# A nanobody against the strands of RidA

A phenylalanine stands out from a run of β-strands on the bacterial enamine deaminase RidA. Aliphatic side chains surround it, and histidines, a threonine and a glutamate form a more polar patch alongside. The binder facing this surface is a nanobody of 113 residues. Every structure here comes from a model, and every effect on binding is predicted from those modelled interfaces rather than measured.

Target sequence: MASKRQVVNIPGLAHRAPIPNGAKIGNMVFSSAISGRDTETDKLPEEPDRQAEALFRNIRTFMKNAGATPDNIAHMTVFLKEEKLRDSINKEWVKMFPDEKDRPARHAVTGELRGGMLFQIELIAVL

Starting nanobody: DVQLVESGGGLVQPGGSLRLSCAASESISFMAFMAWYRQGPGEQRELVAVINRAGFALYADSVKGRFTISRDNAKNMVYLLMSNLRPEDTAVYYCNRLFWGPWGQGTQVTVSS

Here is the predicted structure of the unmutated complex.
Amino acid sequence: MASKRQVVNIPGLAHRAPIPNGAKIGNMVFSSAISGRDTETDKLPEEPDRQAEALFRNIRTFMKNAGATPDNIAHMTVFLKEEKLRDSINKEWVKMFPDEKDRPARHAVTGELRGGMLFQIELIAVL
Amino acid sequence: DVQLVESGGGLVQPGGSLRLSCAASESISFMAFMAWYRQGPGEQRELVAVINRAGFALYADSVKGRFTISRDNAKNMVYLLMSNLRPEDTAVYYCNRLFWGPWGQGTQVTVSS
């Protein structure tokens, strides 16, 4: 079915809104905004590096549940509460994508985020 | 609710080009993914192209290299430039948000000699 979406979720990271964490359509995967909430503790780490670590763990779980790996990620949109927080994302980014010749495209936007969120990521992947 | 109105369809010969337009009733700058779908006679609706808020685009294999999706957030417009059209591209084309609900009327594209 060409238009049928397959829901992809991260256990413990449900949105308040009635939307999934993402959807798979054919060989394409799209996420809604993924946060840095730690799904084991159900807390949002206050320290930027720890929140970014939890965010990238959630991305790995999302990719696994989509039947894929981070190597399939083509593009990330990164939402930052403040520009200086980019360093925490970059630290996790180079861990996930250590080969500078094999990295996704990335776009960063600063703006308001609810609660204690310092980051959110939307992604596109191709299998 | 956001209304999306498709236009620009028509009758075109094989090898021809068309540009479809999608006008939104509200700002699209916050919409993560905008997409074009199509539905041929007796077929299920299929995703043709998708574009994220940064302008990164993906295409179905059947149209890759021939179609280009773009968005103009300032004008609240999404476009589909179709080149080297083939008879199998004949369909009603729909614009929509990737995670969102109701369909518009669409715009008919007919590729015939």
């Amino acid at each position: 079915m060409a238009s049928k979406r397959q829901v992809v979720n991260i256990p413990g990271l449900a949105h308040r809104a009635p939307i999934p964490n993402g959807a798979k359509i054919g060989n394409m995967v799209f996420s809604s905004a993924i946060s840095g909430r730690d799904t084991e503790t159900d807390k949002l780490p206050e320290e930027p590096d720890r929140q970014a670590e939890a965010l990238f763990r959630n991305i790995r779980t999302f990719m696994k549940n989509a039947g894929a790996t981070p190597d399939n990620i083509a593009h990330m949109t990164v939402f930052l509460k403040e520009e200086k927080l980019r360093d925490s994302i970059n630290k996790e980014w180079v861990k996930m994508f250590p080969d500078e010749k094999d990295r996704p495209a990335r776009h960063a936007v600063t703006g308001e985020l609810r609660g204690g969120m310092l980051f959110q990521i939307e992604l596109i992947a191709v299998l | 609710d956001v209304q999306l109105v498709e236009s620009g369809g028509g009758l075109v010969q094989p090898g021809g080009s068309l540009r479809l337009s999608c006008a939104a009733s509200e700002s699209i700058s916050f919409m993560a993914f905008m997409a074009w779908y199509r539905q041929g006679p007796g077929e299920q609706r299929e995703l043709v192209a998708v574009i994220n808020r940064a302008g990164f685009a993906l295409y179905a294999d059947s149209v890759k290299g021939r179609f280009t999706i773009s968005r103009d957030n300032a004008k609240n417009m999404v476009y589909l430039l179709m080149s080297n059209l083939r008879p199998e591209d004949t369909a009603v084309y729909y614009c929509n948000r990737l995670f969102w609900g109701p369909w518009g009327q669409g715009t008919q594209v007919t590729v015939s000699s």

Numbering runs sequentially along each chain and follows no antibody scheme. Mutations are always in the binder. Each design is made from, and compared with, the working design, meaning the best so far.

## The polar patch

The first design is A54V, in CDR2, where the alanine rests against target H107. The predicted consequence for complex formation is essentially nil, so the alanine stays. Valine keeps the H107 contact, while binder R53 loses touch with target T77. There seems to be room for a little extra bulk, but no reward for it.

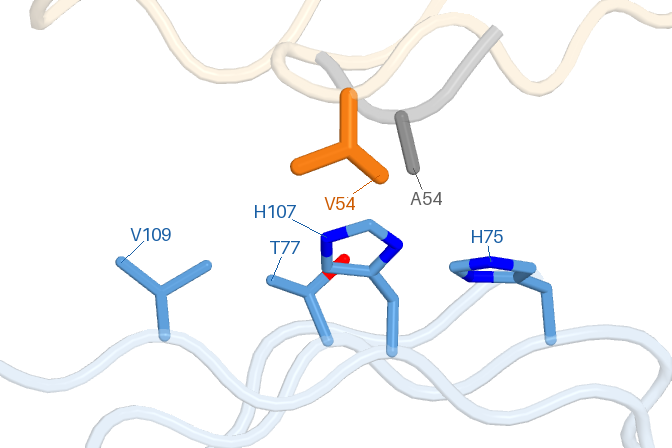
A54V near target H75, T77 and H107, with the old side chain gray, the new one orange and target residues blue. In every panel, a dashed line is a polar contact in that particular model; the description keeps to bonds found in a majority of the models.

A32K changes a CDR1 alanine that lies against target E122. The prediction is a large setback. The model cannot place this binder reliably, although lysine beside glutamate looks attractive on paper. The long side chain may crowd a spot where binder R53 already forms a salt bridge with E122.

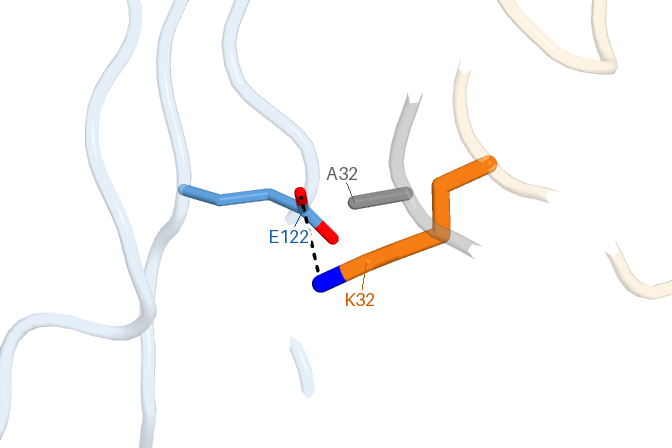
A32K beside target E122.

N52D alters a CDR2 asparagine that hydrogen-bonds to target H75 and leans on I124. The expected effect on affinity is strongly detrimental, and no dependable complex emerges. Aspartate has nearly the same shape, but it cannot donate a side-chain hydrogen bond, and its charge is probably costly beside a hydrophobic residue.

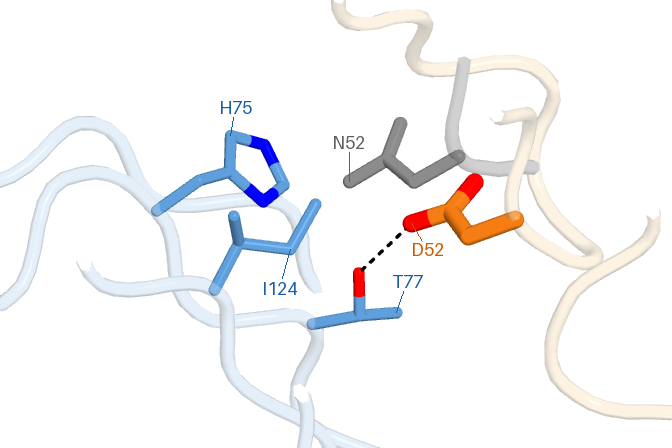
N52D with target H75, T77 and I124.

## Around the target's F30

L58Y replaces a CDR2 leucine nestled among target M28, F30, I124 and V126. Binding is expected to fall far below that of the working design. The variant has no convincing pose, perhaps because a rigid ring with a polar tip fits poorly among these greasy side chains.

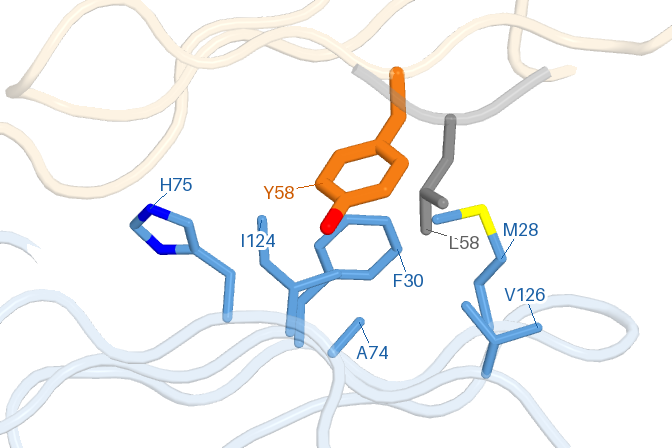
L58Y among target M28, F30, I124 and V126.

V50F enlarges a CDR2 valine that touches target F30. This is predicted to make the nanobody bind much worse, and its placement becomes uncertain. Two aromatic rings can pack well together, but only if there is space, and valine probably fills what is available.

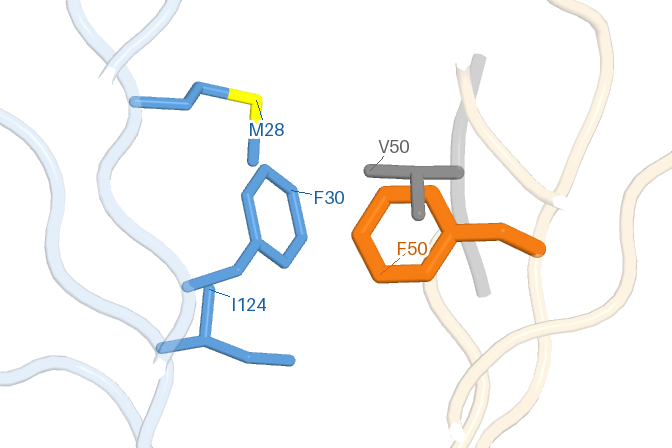
V50F near target M28, F30 and I124.

F33I+A54N changes both the CDR1 phenylalanine lying on target F30 and I124 and the alanine next to target H107. The computed consequence is a heavy loss, with no trustworthy pose. Losing the broad ring is a plausible cause, but the new asparagine could also contribute.

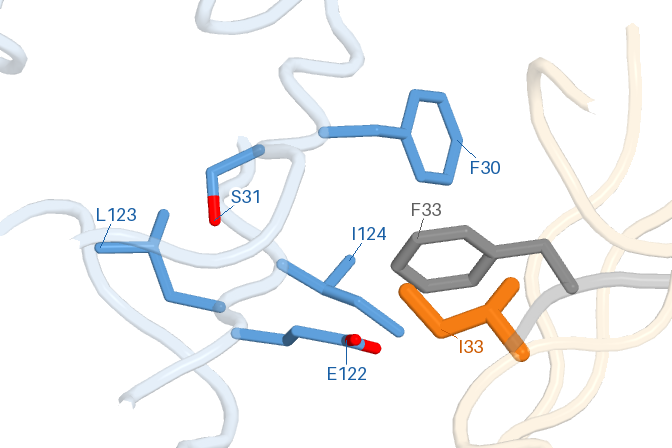
F33I with target F30, S31 and I124.

V50Y returns to the valine on target F30. In the prediction it is a severe setback, and the model finds no reliable arrangement. Both aromatic replacements fare alike, which points to excess size more than to the hydroxyl.

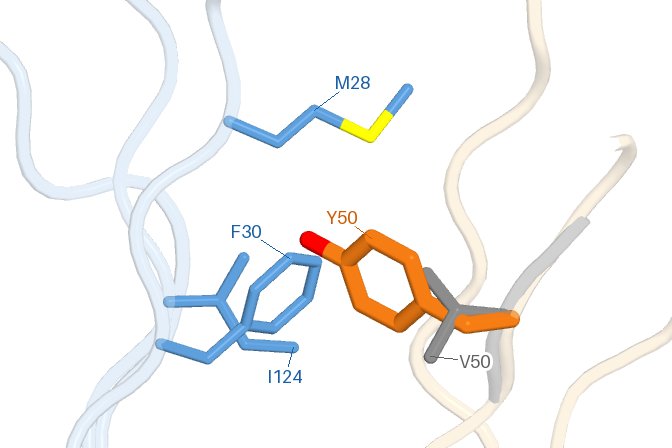
V50Y, laid onto the working design's pose, near target M28, F30 and I124.

F99Y adds a hydroxyl to the CDR3 phenylalanine that covers target G22, A23, F30 and S31. The modelled effect on affinity is detrimental. Tyrosine gives up that packing and instead has a backbone hydrogen bond with target R5. The site may not accommodate a longer ring with a polar end.

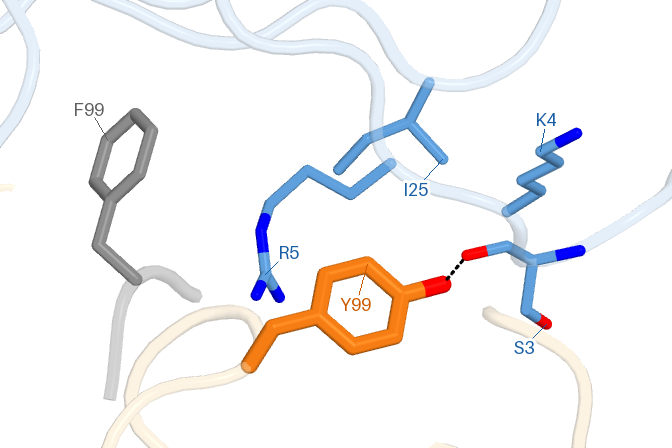
F99Y near target S3, R5 and I25, with the old binder laid onto the new pose.

N52Y+L98G replaces the asparagine that meets target H75 and I124, along with a CDR3 leucine resting on target I25 and F30. Binding is expected to drop sharply, and the complex is no longer well defined. Tyrosine could crowd one site while glycine empties the other, so neither can be singled out.

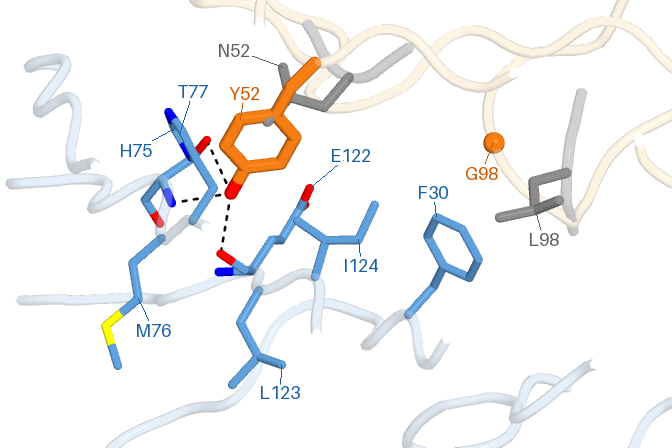
N52Y+L98G with target F30, H75, T77 and I124.

L58M revisits the leucine among target M28, F30, I124 and V126. The nanobody is predicted to bind far worse, with no settled position on the target. Methionine is hydrophobic too, so the likelier problem is its longer, unbranched and more flexible shape.

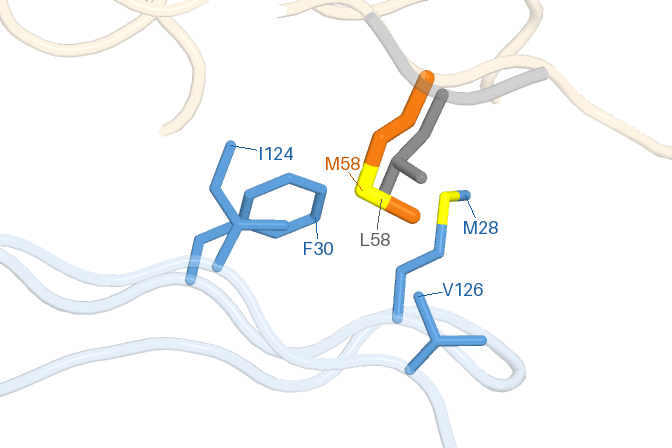
L58M among target M28, F30, I124 and V126.

F33L swaps only the ring on target F30 and I124. The predicted loss in complex formation is large, and no credible pose remains. With no second mutation to share the blame, this suggests that position 33 needs the reach or flat face of an aromatic side chain.

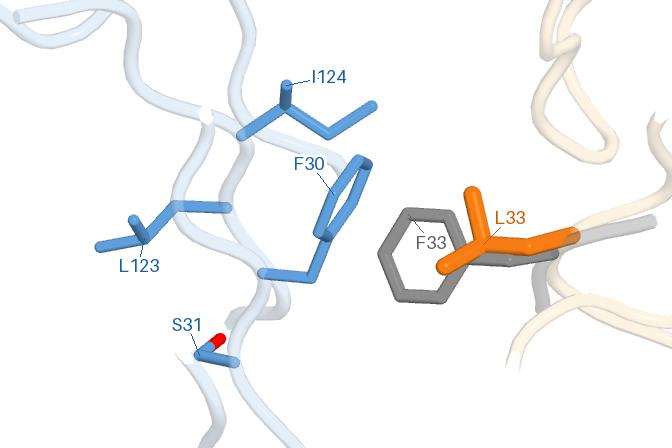
F33L with target F30, S31 and I124.

## The flanks of the hydrophobic patch

R53P removes the CDR2 arginine that lies across target T77 and F79 and pairs with E122. The model reports a major setback and cannot dock the variant with confidence. Proline cannot form the salt bridge or reach as far, and it may also distort the loop.

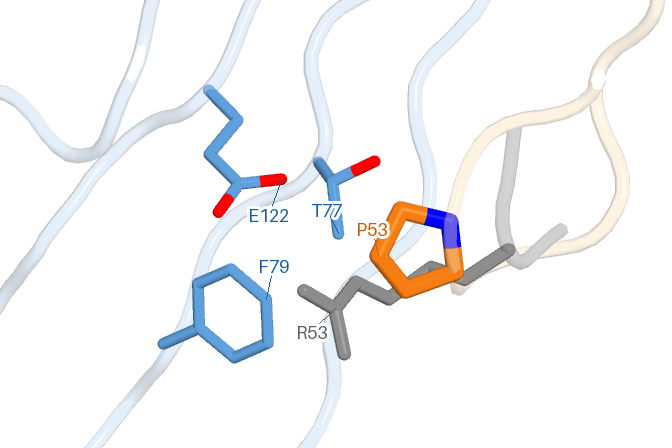
R53P with target T77, F79 and E122.

F99L puts an aliphatic side chain in place of the ring on target G22, A23, F30 and S31. The expected effect on affinity is beneficial, and this becomes the working design. Leucine touches target A23 and S32, while binder L58 loses its contact with target F30. Together with the tyrosine result, this suggests that a smaller nonpolar residue settles here more easily.

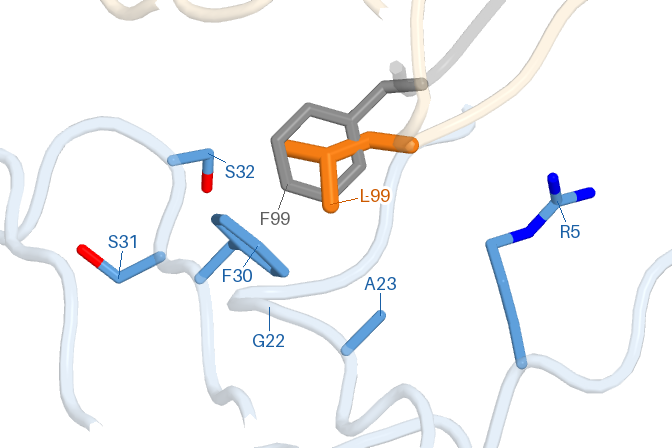
F99L near target A23, F30, S31 and S32.

A32E+W100S changes the alanine, now just grazing target E122, and a CDR3 tryptophan that rests on target I19. Binding is expected to decrease steeply relative to the working design. The new glutamate presses against E122, serine finds no lasting partner, and binder R53 leaves target T77. Repulsion between like charges is a reasonable suspect, though the missing tryptophan may also matter.

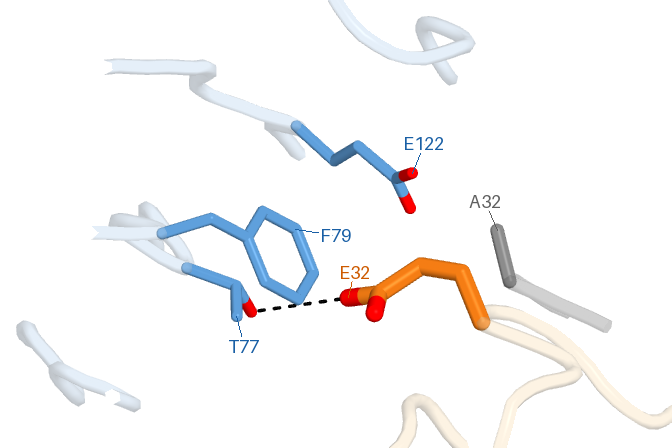
A32E near target T77, F79 and E122.

## The strand backbone and the target's N-terminus

F33Y+W100G adds a hydroxyl to the ring on target F30 and I124 and removes the tryptophan from target I19. The pair is predicted to make the nanobody bind better, and both mutations enter the working design. Y33 keeps the old packing, adds target S31, and hydrogen-bonds to the backbone of target S31 and L123. G100 only brushes target R5, and binder framework residue R45 gains a backbone-to-backbone hydrogen bond with target S3. The tyrosine's bonds are an appealing explanation, but glycine may help by freeing CDR3.

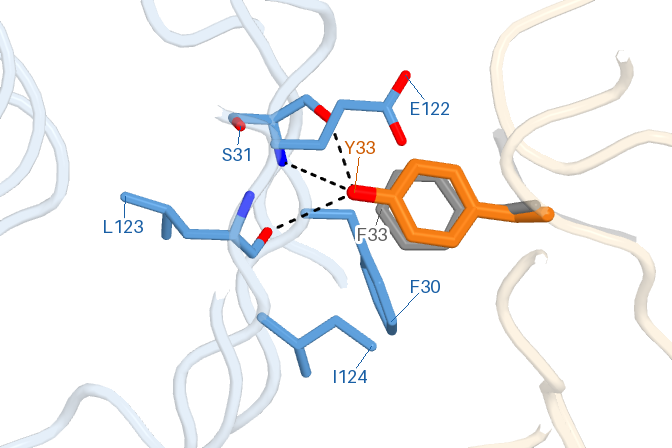
F33Y with target F30, S31, L123 and I124.

L98M replaces the leucine on target I25 and F30, whose backbone now hydrogen-bonds to target R5. The computed consequence for complex formation is a loss, so leucine stays. Methionine keeps all the same partners, and the contacts do not explain the difference.

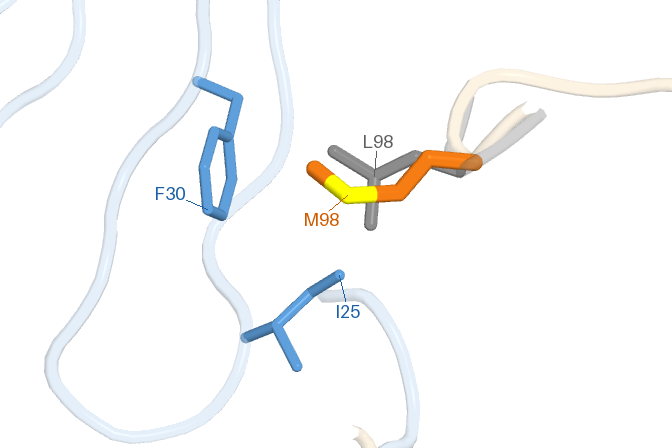
L98M against target I25 and F30.

F30M+Y33F changes the binder's own F30, a CDR1 residue with no stable target contact, and strips the hydroxyl that bonds to the backbone of target S31 and L123. The prediction is a setback, and neither mutation is kept. F33 still lies on target F30 and I124 but loses the hydrogen bonds and the S31 packing. Binder L58 regains target F30, and binder Q44 leaves target A2. Since M30 also stays clear of the target, the hydroxyl probably matters, although an indirect effect on CDR1 remains possible.

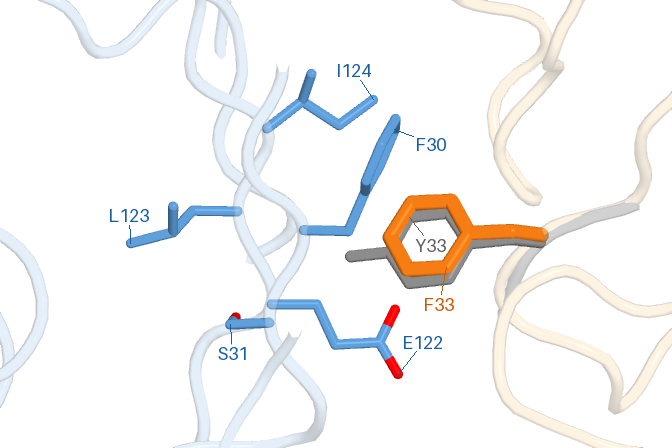
Y33F with target F30, S31, L123 and I124.

## CDR2 beside the target's I124

N52G deletes the side chain that bonds to target H75 and touches I124. The predicted effect on affinity is strongly detrimental, leaving the binder without a dependable pose. Every replacement tried here removes the neutral amide, which suggests that its size and hydrogen bonding both suit this spot.

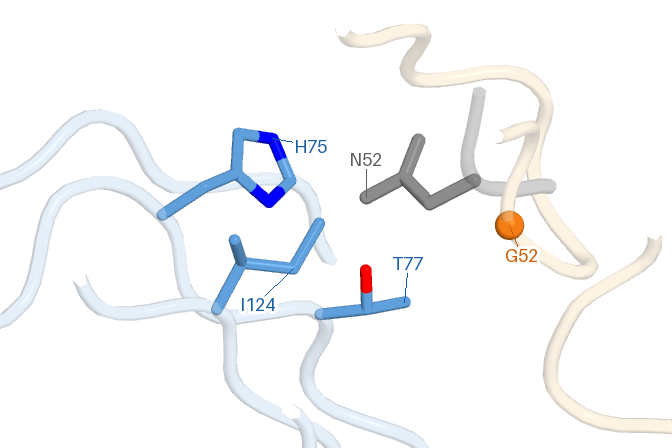
N52G with target H75, T77 and I124.

L58V shortens the leucine, which at this stage touches target M28, I124 and V126. Binding is expected to increase, and the mutation joins the working design. Valine meets target M28, F30 and I124, giving up V126. Binder F56 trades target I124 for A105, binder L99 leaves target S32, and binder Q44 leaves target A2. A compact, branched side chain may let CDR2 seat more comfortably, which would also fit the losses with tyrosine and methionine.

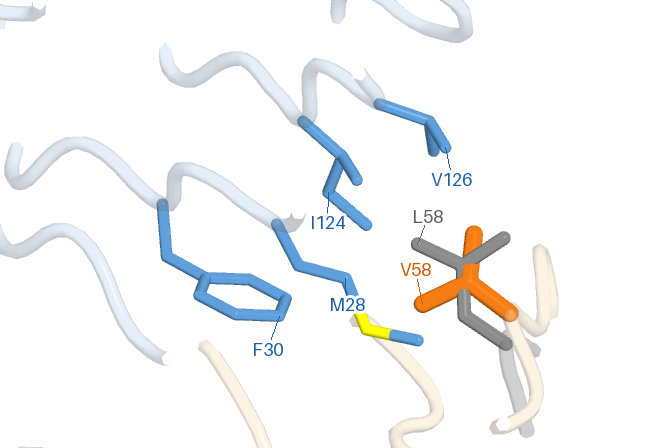
L58V among target M28, F30, I124 and V126.

## The interface as a whole

The best design carries F33Y+L58V+F99L+W100G. Its interface is modelled with confidence, and it is predicted to bind far better than the starting nanobody.

Final nanobody: DVQLVESGGGLVQPGGSLRLSCAASESISFMAYMAWYRQGPGEQRELVAVINRAGFAVYADSVKGRFTISRDNAKNMVYLLMSNLRPEDTAVYYCNRLLGGPWGQGTQVTVSS

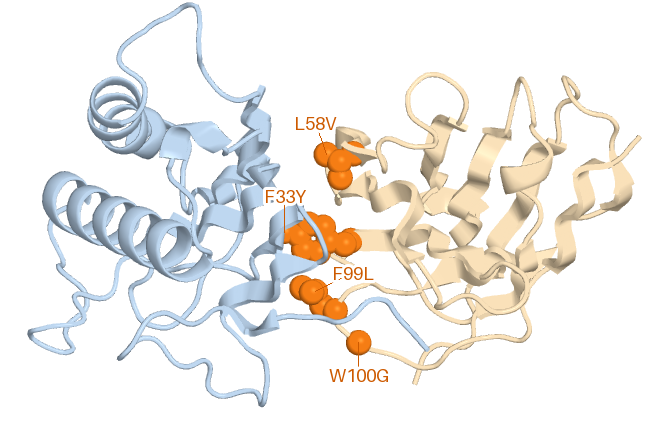
The final complex, with the target pale blue, the binder pale orange and the side chains that differ from the start as orange spheres.

The predictions favor a closely fitted hydrophobic cover for target F30 and its neighbors I25, M28 and I124. In the binder, that means compact valines at 50 and 58, leucine at 98, and an aromatic ring at 33, preferably a tyrosine that can reach the backbone of target S31 and L123. Leucine is preferred over an aromatic residue at 99, and the tryptophan at 100 appears dispensable.

On the polar side, they favor binder N52 against target H75 and binder R53 against target T77, F79 and E122, with alanine or valine at 54 beside target H107. Binder F56 on target A74, H75 and A105, and the framework contacts of Y37, R45 and L47 with target S3, also support the modelled interface, though those positions are untested.

The changes the predictions disfavor are aromatic rings at 50, tyrosine at 58 or 99, methionine at 58 or 98, aliphatic residues at 33, long charged side chains at 32, and loss of the amide at 52 or the arginine at 53.